# A nanobody against the flavin reductase HsaB

The surface covered by this nanobody combines a short helical stretch, the loop between two strands, and a neighbouring loop bearing a proline and an aspartate. It belongs to HsaB, the reductase subunit of a Streptomyces flavin-dependent monooxygenase. All structures and binding outcomes here were computed, and none was measured.

Target sequence: MAVGPEAFREFFGSVPTAVAVVTTVGPDGRPLGFTCNAFCSVSLDPALLLVSVDEGSRTLPAVLGSEAFALHLLSAEGGEKLARTFAGRSDWKFDGVAWRRGETVPDCPVLLDGVLAHVECTLERSILAGDHRLLIGRMEQVRMREETRPLLYRRGAFGAWGAAVAETAARP

Starting nanobody: EVQLVESGGGVVQPGGSLRLSCVASRIEKLSKRMAWYRQTPGNQRDWLATIYRTGIIFYADSVKGRFTVSRDNAKNTVYLQMNSLRPEDTALYYCRDVSPRYWGQGTLVTVSS

The predicted pose of the binder on its target:
């Protein structure tokens, strides 16, 4: 008996995740992007990451065509607004959003606010997996921003990482 | 320095067809993103279609189903096949490397009876 959608969502809804926005340059030269919490590290050498994307994503064909995307880890401070904006289907997602082209990969729109870190990627591989596509990105440039707590998501709610444990630890 | 030259424009009756060509020179290969735009006097250029080197294609809603974009990488050429032309398709048609650096000079299409 196959796992149904309700059980699937209940299982993964229980997992706290970081939240990201993935961006690329669209067919008309304007930026596109979407909110994502399905990403992970893949390899250190070469440096690779993975993003899982719904096949129905309006942004996915542009990532496949441009062979480039940026991934932005959202901060607890200001990141929730970005997460909500880029989770929608509006044609105006970038209205009022500060961004620039990538330093190393120009087809990677880089969001300037609400982000604790970002990476500019070239597309190494894409793999169809059921109703999603796995994007393997080669990490071309990483920028860590000023330290801030990551935006978290669990069971439909946004939250923040507990600061007390991290702030009292001796630095290595 | 990339040079883009459009051709194939002309006068055609409503319902007719034209095939536009865009030859890119002074480059080793066509850009990964090539696009067609058009412009009427006093208006901004409208995006029509983009073709990626991978074969992925996007069309604006206004031309979807009537226009077909293709590319020939060996000839550094992009094509726009325009069918079922209407008077509102009258414009100067440009090809573009979607990077904001280069436009062609355009080729005029006039649709009138």
């Amino acid at each position: 008996m196959a796992v149904g959608p309700e059980a699937f969502r209940e299982f993964f809804g229980s997992v706290p995740t970081a939240v990201a926005v993935v961006t690329t340059v669209g067919p008309d030269g304007r930026p596109l992007g979407f909110t994502c919490n399905a990403f992970c590290s893949v390899s250190l050498d070469p440096a690779l990451l993975l993003v899982s994307v719904d096949e129905g994503s309006r942004t996915l064909p542009a990532v496949l065509g441009s062979e480039a995307f940026a991934l932005h880890l959202l901060s607890a401070e200001g990141g929730e607004k970005l997460a909500r904006t880029f989770a929608g289907r509006s044609d105006w997602k970038f209205d009022g959003v500060a961004w620039r082209r990538g330093e190393t990969v120009p087809d990677c729109p880089v969001l300037l606010d609400g982000v604790l870190a970002h990476v500019e990627c070239t597309l190494e591989r894409s793999i169809l997996a059921g109703d999603h596509r796995l994007l393997i990105g080669r990490m071309e440039q990483v920028r860590m921003r000023e330290e801030t707590r990551p935006l978290l998501y669990r069971r439909g709610a946004f939250g923040a990482w507990g600061a007390a444990v991290a702030e009292t630890a001796a630095r290595p | 320095e990339v040079q883009l030259v459009e051709s194939g424009g002309g006068v055609v009756q409503p319902g007719g067809s034209l095939r536009l060509s865009c030859v890119a020179s002074r480059i080793e290969k066509l850009s990964k993103r090539m696009a067609w735009y058009r412009q009427t006097p006093g208006n901004q250029r409208d995006w029509l279609a983009t073709i990626y080197r991978t074969g992925i294609i996007f069309y604006a809603d206004s031309v979807k189903g009537r226009f077909t974009v293709s590319r020939d990488n060996a000839k550094n050429t992009v094509y726009l096949q325009m069918n079922s032309l209407r008077p509102e398709d009258t414009a100067l048609y440009y090809c573009r490397d979607v990077s904001p650096r280069y436009w062609g000079q355009g080729t005029l299409v006039t649709v009138s009876s």

Numbering is sequential along each chain and follows no antibody scheme. In the starting model, the nanobody's CDR2 lay across the target's Pro27 and the helical stretch from Pro61 to Ser66. CDR1 reached Ser66 and Asp107, while framework residues Tyr37 and Trp47 met the loop carrying Pro27 and Asp28. Each variant was built on, and compared with, the best design so far, called the incumbent.

## 1. Ser99→Thr

This CDR3 mutation was predicted to strengthen binding. Serine had made no lasting contact, whereas threonine grazed the target's Arg101, Pro106 and Asp107. The extra methyl group may have begun to fill the space beside the proline, though such light contact explains little. The variant became the incumbent.

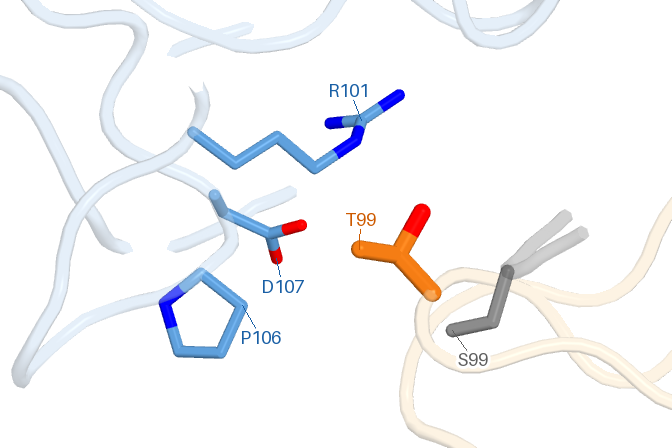
Ser99→Thr near the target's Arg101, Pro106 and Asp107, with the old side chain gray, the new one orange and target residues blue. Each close-up shows one of several predicted models, with close polar atoms joined by dashes; some don't hold up in repeat predictions, and the text doesn't count them.

## 2. Phe58→Leu/Pro100→His

Together, these mutations strengthened predicted binding and were carried forward. In CDR2, leucine kept phenylalanine's nonpolar contacts with the target's Pro27 and Pro61, while neither residue at CDR3 position 100 engaged the target steadily. Elsewhere, the binder's Thr54 gained contact with Glu67, Ile56 reached Gly65, and Arg96 hydrogen-bonded to the Asp28 backbone, although Trp47 lost a hydrogen bond to the Pro27 backbone. The interface seems to have resettled, but neither mutation can be credited alone.

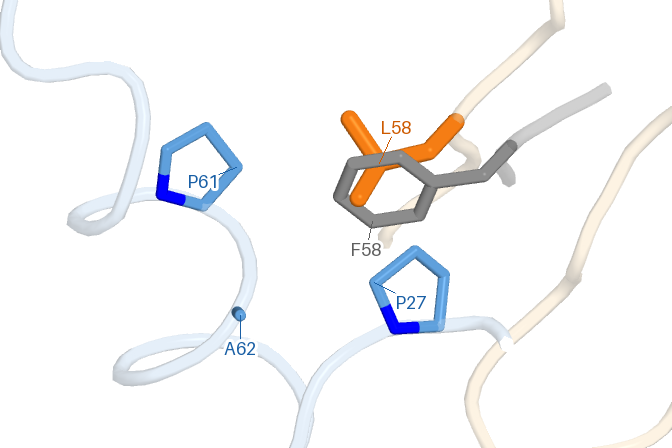
Phe58→Leu beside the target's Pro27, Pro61 and Ala62.

## 3. Lys32→Thr

Threonine at this CDR1 position was predicted to weaken binding sharply. Lysine had rested against the target's Ser66, hydrogen-bonded to its backbone and formed a salt bridge with Asp107. Threonine only brushed Gly65 and Ser66, and the binder's Arg33 also lost its bridge to Asp107. Reaching the target's acidic groups probably takes a long, positive side chain, and lysine stayed.

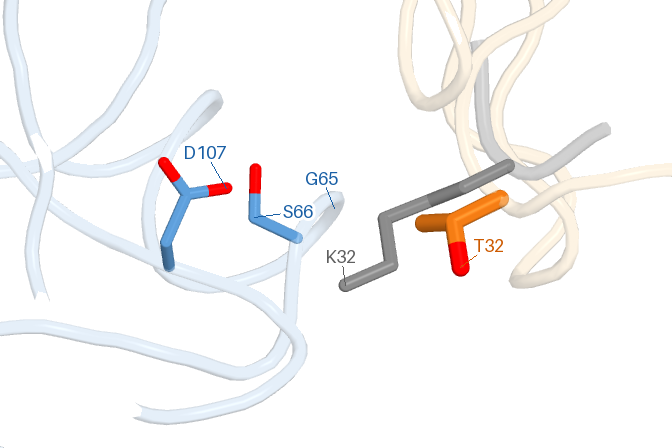
Lys32→Thr with the target's Gly65, Ser66 and Asp107.

## 4. Ile56→Leu

Predicted binding weakened greatly with this CDR2 mutation, which was discarded. Isoleucine had lain against the target's Pro61, Leu64 and Gly65; with leucine, the nanobody could not be placed reliably. Since the two are isomers, shape is the likely issue, with isoleucine's branch near the backbone perhaps fitting the helix better.

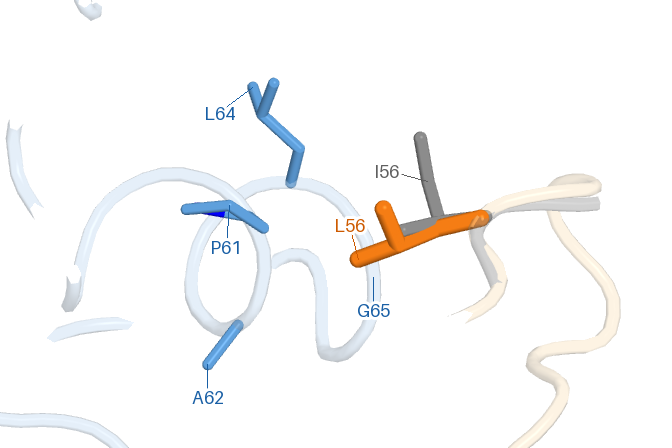
Ile56→Leu, overlaid on the earlier pose, near the target's Pro61, Leu64 and Gly65.

## 5. Tyr52→Arg

The model predicted much weaker binding for this CDR2 variant, and the incumbent stood. Tyrosine had covered the target's Gly65 and Ser66, where glycine's lack of a side chain can let a flat ring approach the backbone. Flexible, charged arginine presumably could not reproduce that fit, though its pose was too uncertain to inspect.

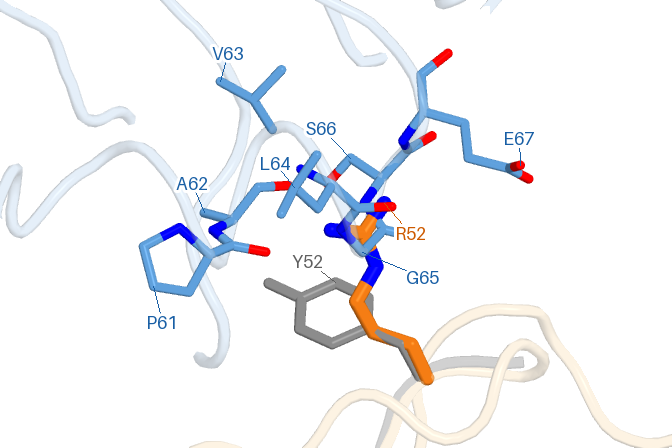
Tyr52→Arg, overlaid on the earlier pose, along the target's Pro61 to Glu67.

## 6. Leu58→Arg

Arginine at CDR2 position 58 was also predicted to weaken binding severely and was dropped. Leucine had contacted the target's Pro27 and Pro61, and the variant yielded no trustworthy pose. Proline rings suit a nonpolar partner such as leucine or phenylalanine, but offer little to compensate a buried charge.

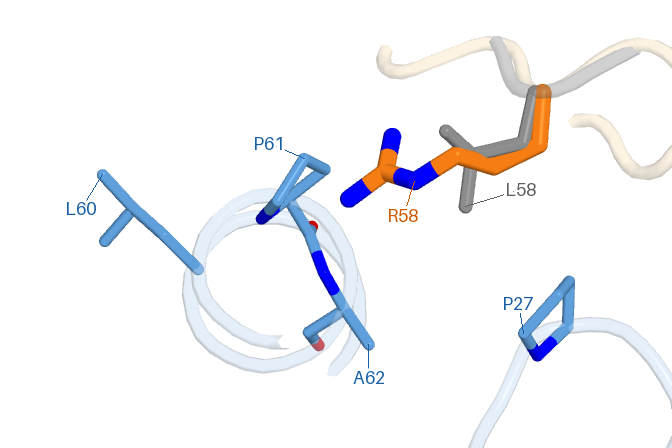
Leu58→Arg, overlaid on the earlier pose, near the target's Pro27 and Pro61.

## 7. Arg33→Ile

This CDR1 mutation was predicted to strengthen binding and entered the incumbent. Arginine had touched the target's Val25, hydrogen-bonded to Ser66 and paired with Asp107; isoleucine instead settled against Ser66 and Pro106. The binder's Lys32 exchanged its Ser66 hydrogen bond and Asp107 bridge for a salt bridge with Glu67. Tyr37 gained a hydrogen bond to the Asp28 backbone and Tyr52 reached Pro27, while Ile56 left Pro61. Compact nonpolar packing, with the accompanying rearrangement, apparently outweighed the lost polar contacts.

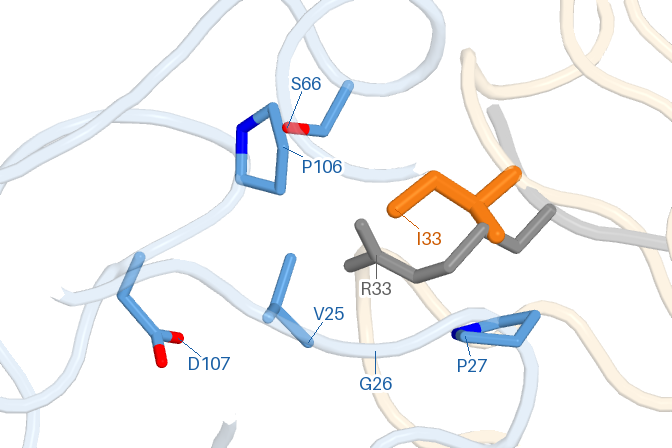
Arg33→Ile among the target's Val25, Ser66, Pro106 and Asp107.

## 8. Lys32→Asn/Arg101→Asp

A large weakening of binding was predicted for this pair, so neither was kept. In CDR1, asparagine hydrogen-bonded to the backbone of the target's Gly65 and Ser66 but gave up the Glu67 salt bridge. In CDR3, the binder's Arg101 had bridged to Asp107 while lying against the target's own Arg101; aspartate removed that like-charge pairing but held no contact. The binder's Ile33 and Thr99 also left Pro106, although Thr99 gained a backbone hydrogen bond to the target's Arg101. Losing both bridges plausibly hurt, but the mutations' effects cannot be separated.

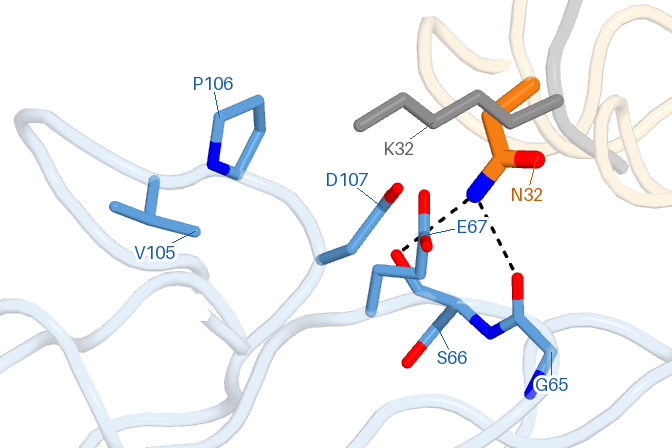
Lys32→Asn with the target's Gly65, Ser66, Glu67 and Asp107.

## 9. Tyr52→Trp

Enlarging this CDR2 ring made predicted binding far weaker, and tyrosine remained. Tryptophan kept the contacts with the target's Pro27, Gly65 and Ser66, added Ala62 and hydrogen-bonded to Ser66. However, the binder's Ile33 lost Ser66 and Pro106, and Lys32 swung from Glu67 back to Ser66 and Asp107. The bulkier ring may have gained its contacts at the expense of CDR1.

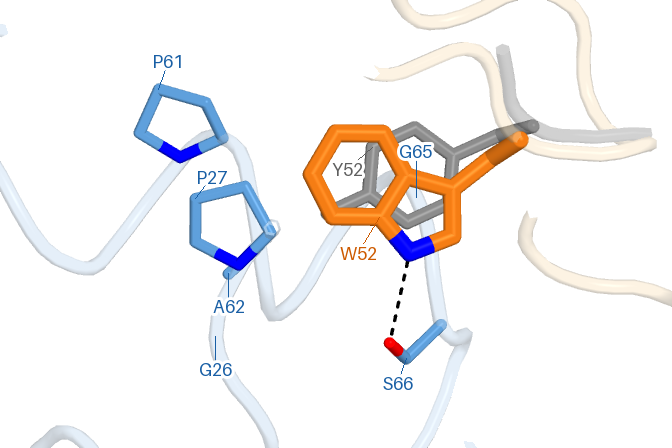
Tyr52→Trp among the target's Pro27, Ala62, Gly65 and Ser66.

## 10. Tyr52→Met

Methionine in the same place was predicted to weaken binding greatly and was set aside. No dependable pose replaced the one in which tyrosine spanned the target's Pro27, Gly65 and Ser66. Hydrophobicity without a rigid, flat face appeared insufficient.

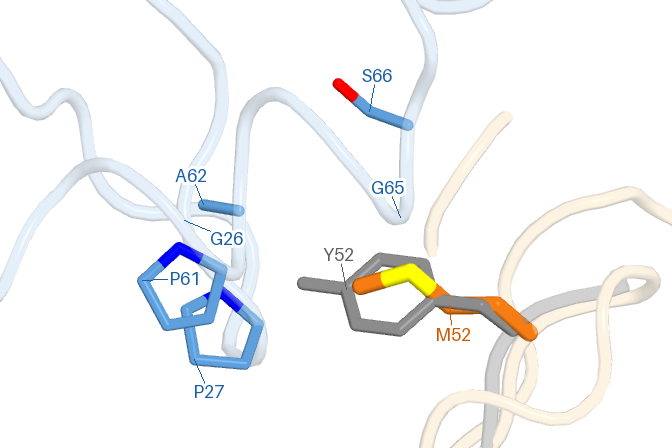
Tyr52→Met, overlaid on the earlier pose, near the target's Pro27, Gly65 and Ser66.

## 11. Arg96→His/Thr99→Ile

These CDR3 mutations weakened predicted binding and were not adopted. The shorter histidine lost arginine's hydrogen bond to the target's Asp28 backbone. Isoleucine retained the contact that Thr99 by now made with Pro106, but the binder's Ile33 lost its own, while Ile56 gained Gly65. Either the missing hydrogen bond or crowding at Pro106 could have been responsible.

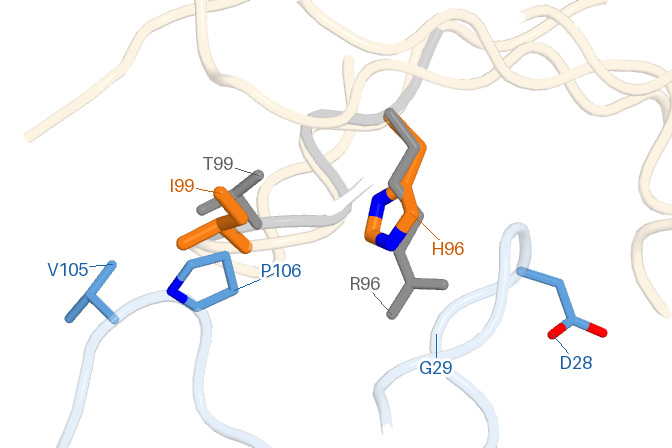
Arg96→His/Thr99→Ile with the target's Asp28 and Pro106.

## 12. Thr50→Met

For this CDR2 mutation the prediction was much weaker binding, leaving the incumbent unchanged. Threonine had both touched the target's Pro27 and hydrogen-bonded to its backbone. Methionine is longer and lacks a hydroxyl, which may explain why no convincing pose emerged.

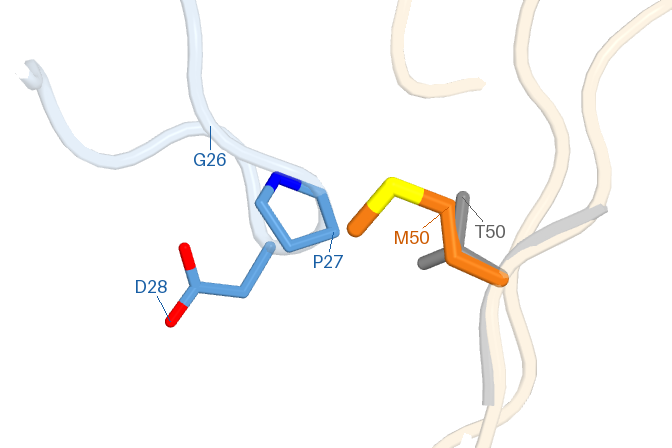
Thr50→Met, overlaid on the earlier pose, beside the target's Gly26, Pro27 and Asp28.

## 13. Tyr52→Arg

Tried on the newer incumbent, arginine was again predicted to weaken binding sharply and was again dropped. The ring it replaced now touched the target's Pro27 as well as Gly65 and Ser66. The pose was unresolved as before, suggesting that the intolerance held with either residue at binder position 33.

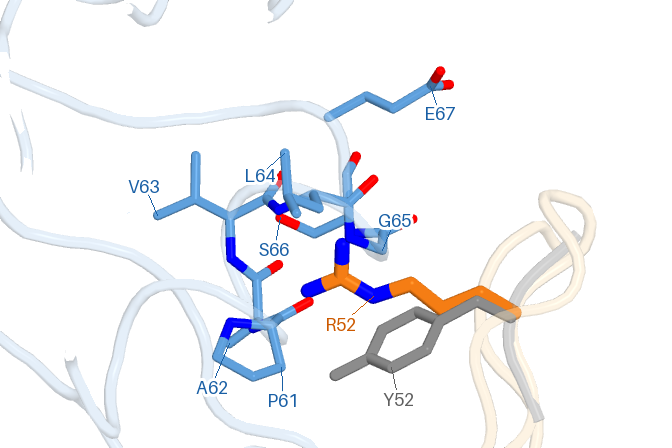
Tyr52→Arg, overlaid on the earlier pose, beside the target's Ala62, Gly65, Ser66 and Glu67.

## 14. Ile56→Trp

Tryptophan at this CDR2 position greatly weakened predicted binding, so isoleucine stayed. It kept isoleucine's contact with the target's Leu64 and added Gly65, so the contacts do not explain the loss. Taken with the leucine variant, this suggests a preference for isoleucine's particular shape.

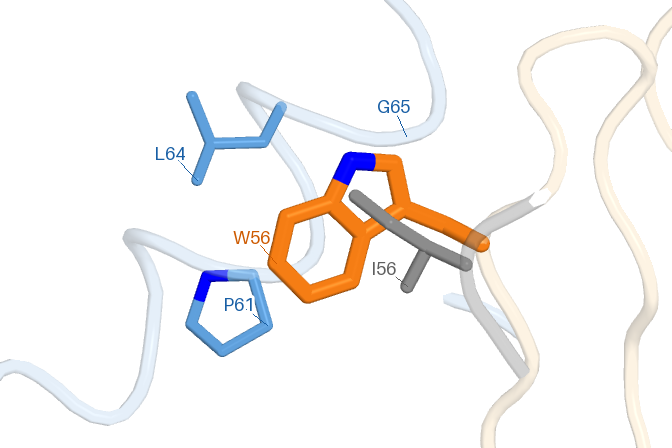
Ile56→Trp against the target's Pro61, Leu64 and Gly65.

## 15. Ile33→Asn/Arg101→Tyr

Binding was predicted to be far weaker with this CDR1 and CDR3 pair, which was discarded. Polar asparagine lost isoleucine's contacts with the target's Ser66 and Pro106, and tyrosine lost those with the target's Arg101 and Asp107. The binder's Lys32 also released Glu67, which paired with Arg53 instead, while Thr54 and Ile56 engaged Gly65. These CDR2 gains apparently could not offset the losses around Pro106 and Asp107, though neither mutation can be singled out.

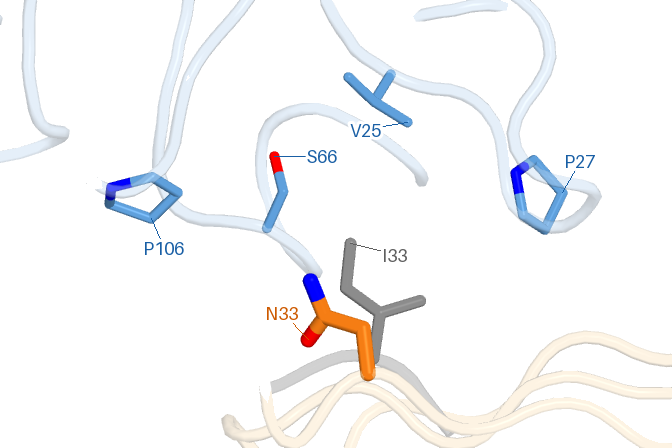
Ile33→Asn near the target's Val25, Ser66 and Pro106.

## 16. Tyr52→Ser/Thr54→Arg

This double CDR2 mutation was predicted to weaken binding severely and was not retained. Serine removed the ring from the target's Pro27, Gly65 and Ser66, and arginine replaced a threonine that had touched Glu67. A salt bridge there was conceivable, but the pose was too uncertain to tell. The other position 52 variants suggest that losing tyrosine could have been enough.

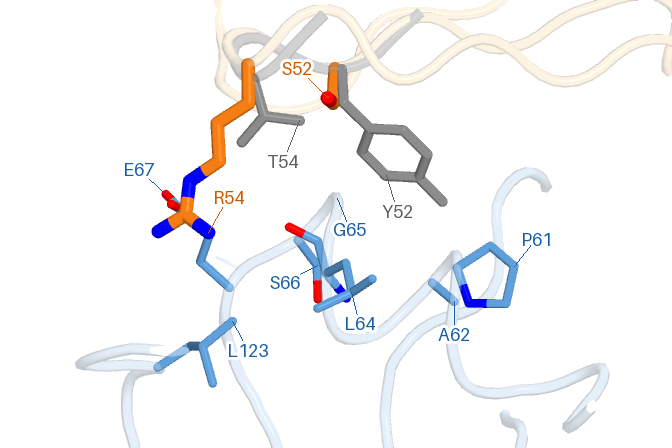
Tyr52→Ser/Thr54→Arg, overlaid on the earlier pose, near the target's Gly65, Ser66 and Glu67.

## 17. Tyr52→Ile

With isoleucine here, predicted binding was much weaker, and the incumbent held. Tyrosine's contacts with the target's Pro27, Gly65 and Ser66 gave way to no well-defined pose. A short, branched side chain probably could not cover that span.

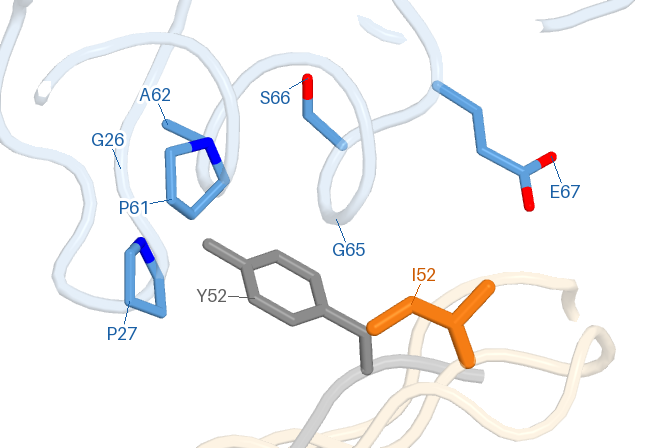
Tyr52→Ile, overlaid on the earlier pose, near the target's Pro27, Gly65 and Ser66.

## The best design

Variant 7 was the best overall, carrying Arg33→Ile/Phe58→Leu/Ser99→Thr/Pro100→His. It was predicted to bind far more strongly than the starting nanobody, with a confidently modelled interface.

Final nanobody: EVQLVESGGGVVQPGGSLRLSCVASRIEKLSKIMAWYRQTPGNQRDWLATIYRTGIILYADSVKGRFTVSRDNAKNTVYLQMNSLRPEDTALYYCRDVTHRYWGQGTLVTVSS

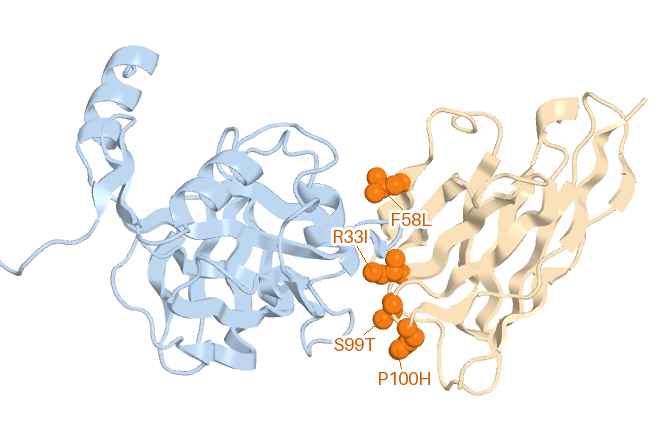
The final complex, with the target pale blue, the binder pale orange and side chains that differ from the start as orange spheres.

## What this target wants

The predictions favored a closely fitted CDR2: Tyr52 across the target's Pro27, Gly65 and Ser66, Ile56 against Leu64, nonpolar Leu58 against Pro27 and Pro61, and small Thr50 hydrogen-bonding to the Pro27 backbone. Near the target's Pro106, they favored compact side chains, namely Ile33 and Thr99.

Around this core, the best model paired the binder's Lys32 with Glu67 and its Arg101 with Asp107, while Arg96 hydrogen-bonded to the Asp28 backbone. The two arginines were only changed alongside other residues, so their individual value is less certain. Framework Tyr37 and Trp47 covered the Pro27–Asp28 loop but were never varied.

The predictions argued against replacing Tyr52, reshaping Ile56, lengthening Thr50, putting a positive charge at binder position 58 or removing the one at 32. Extra contacts were a poor guide, since both tryptophan mutations added some and still greatly weakened predicted binding.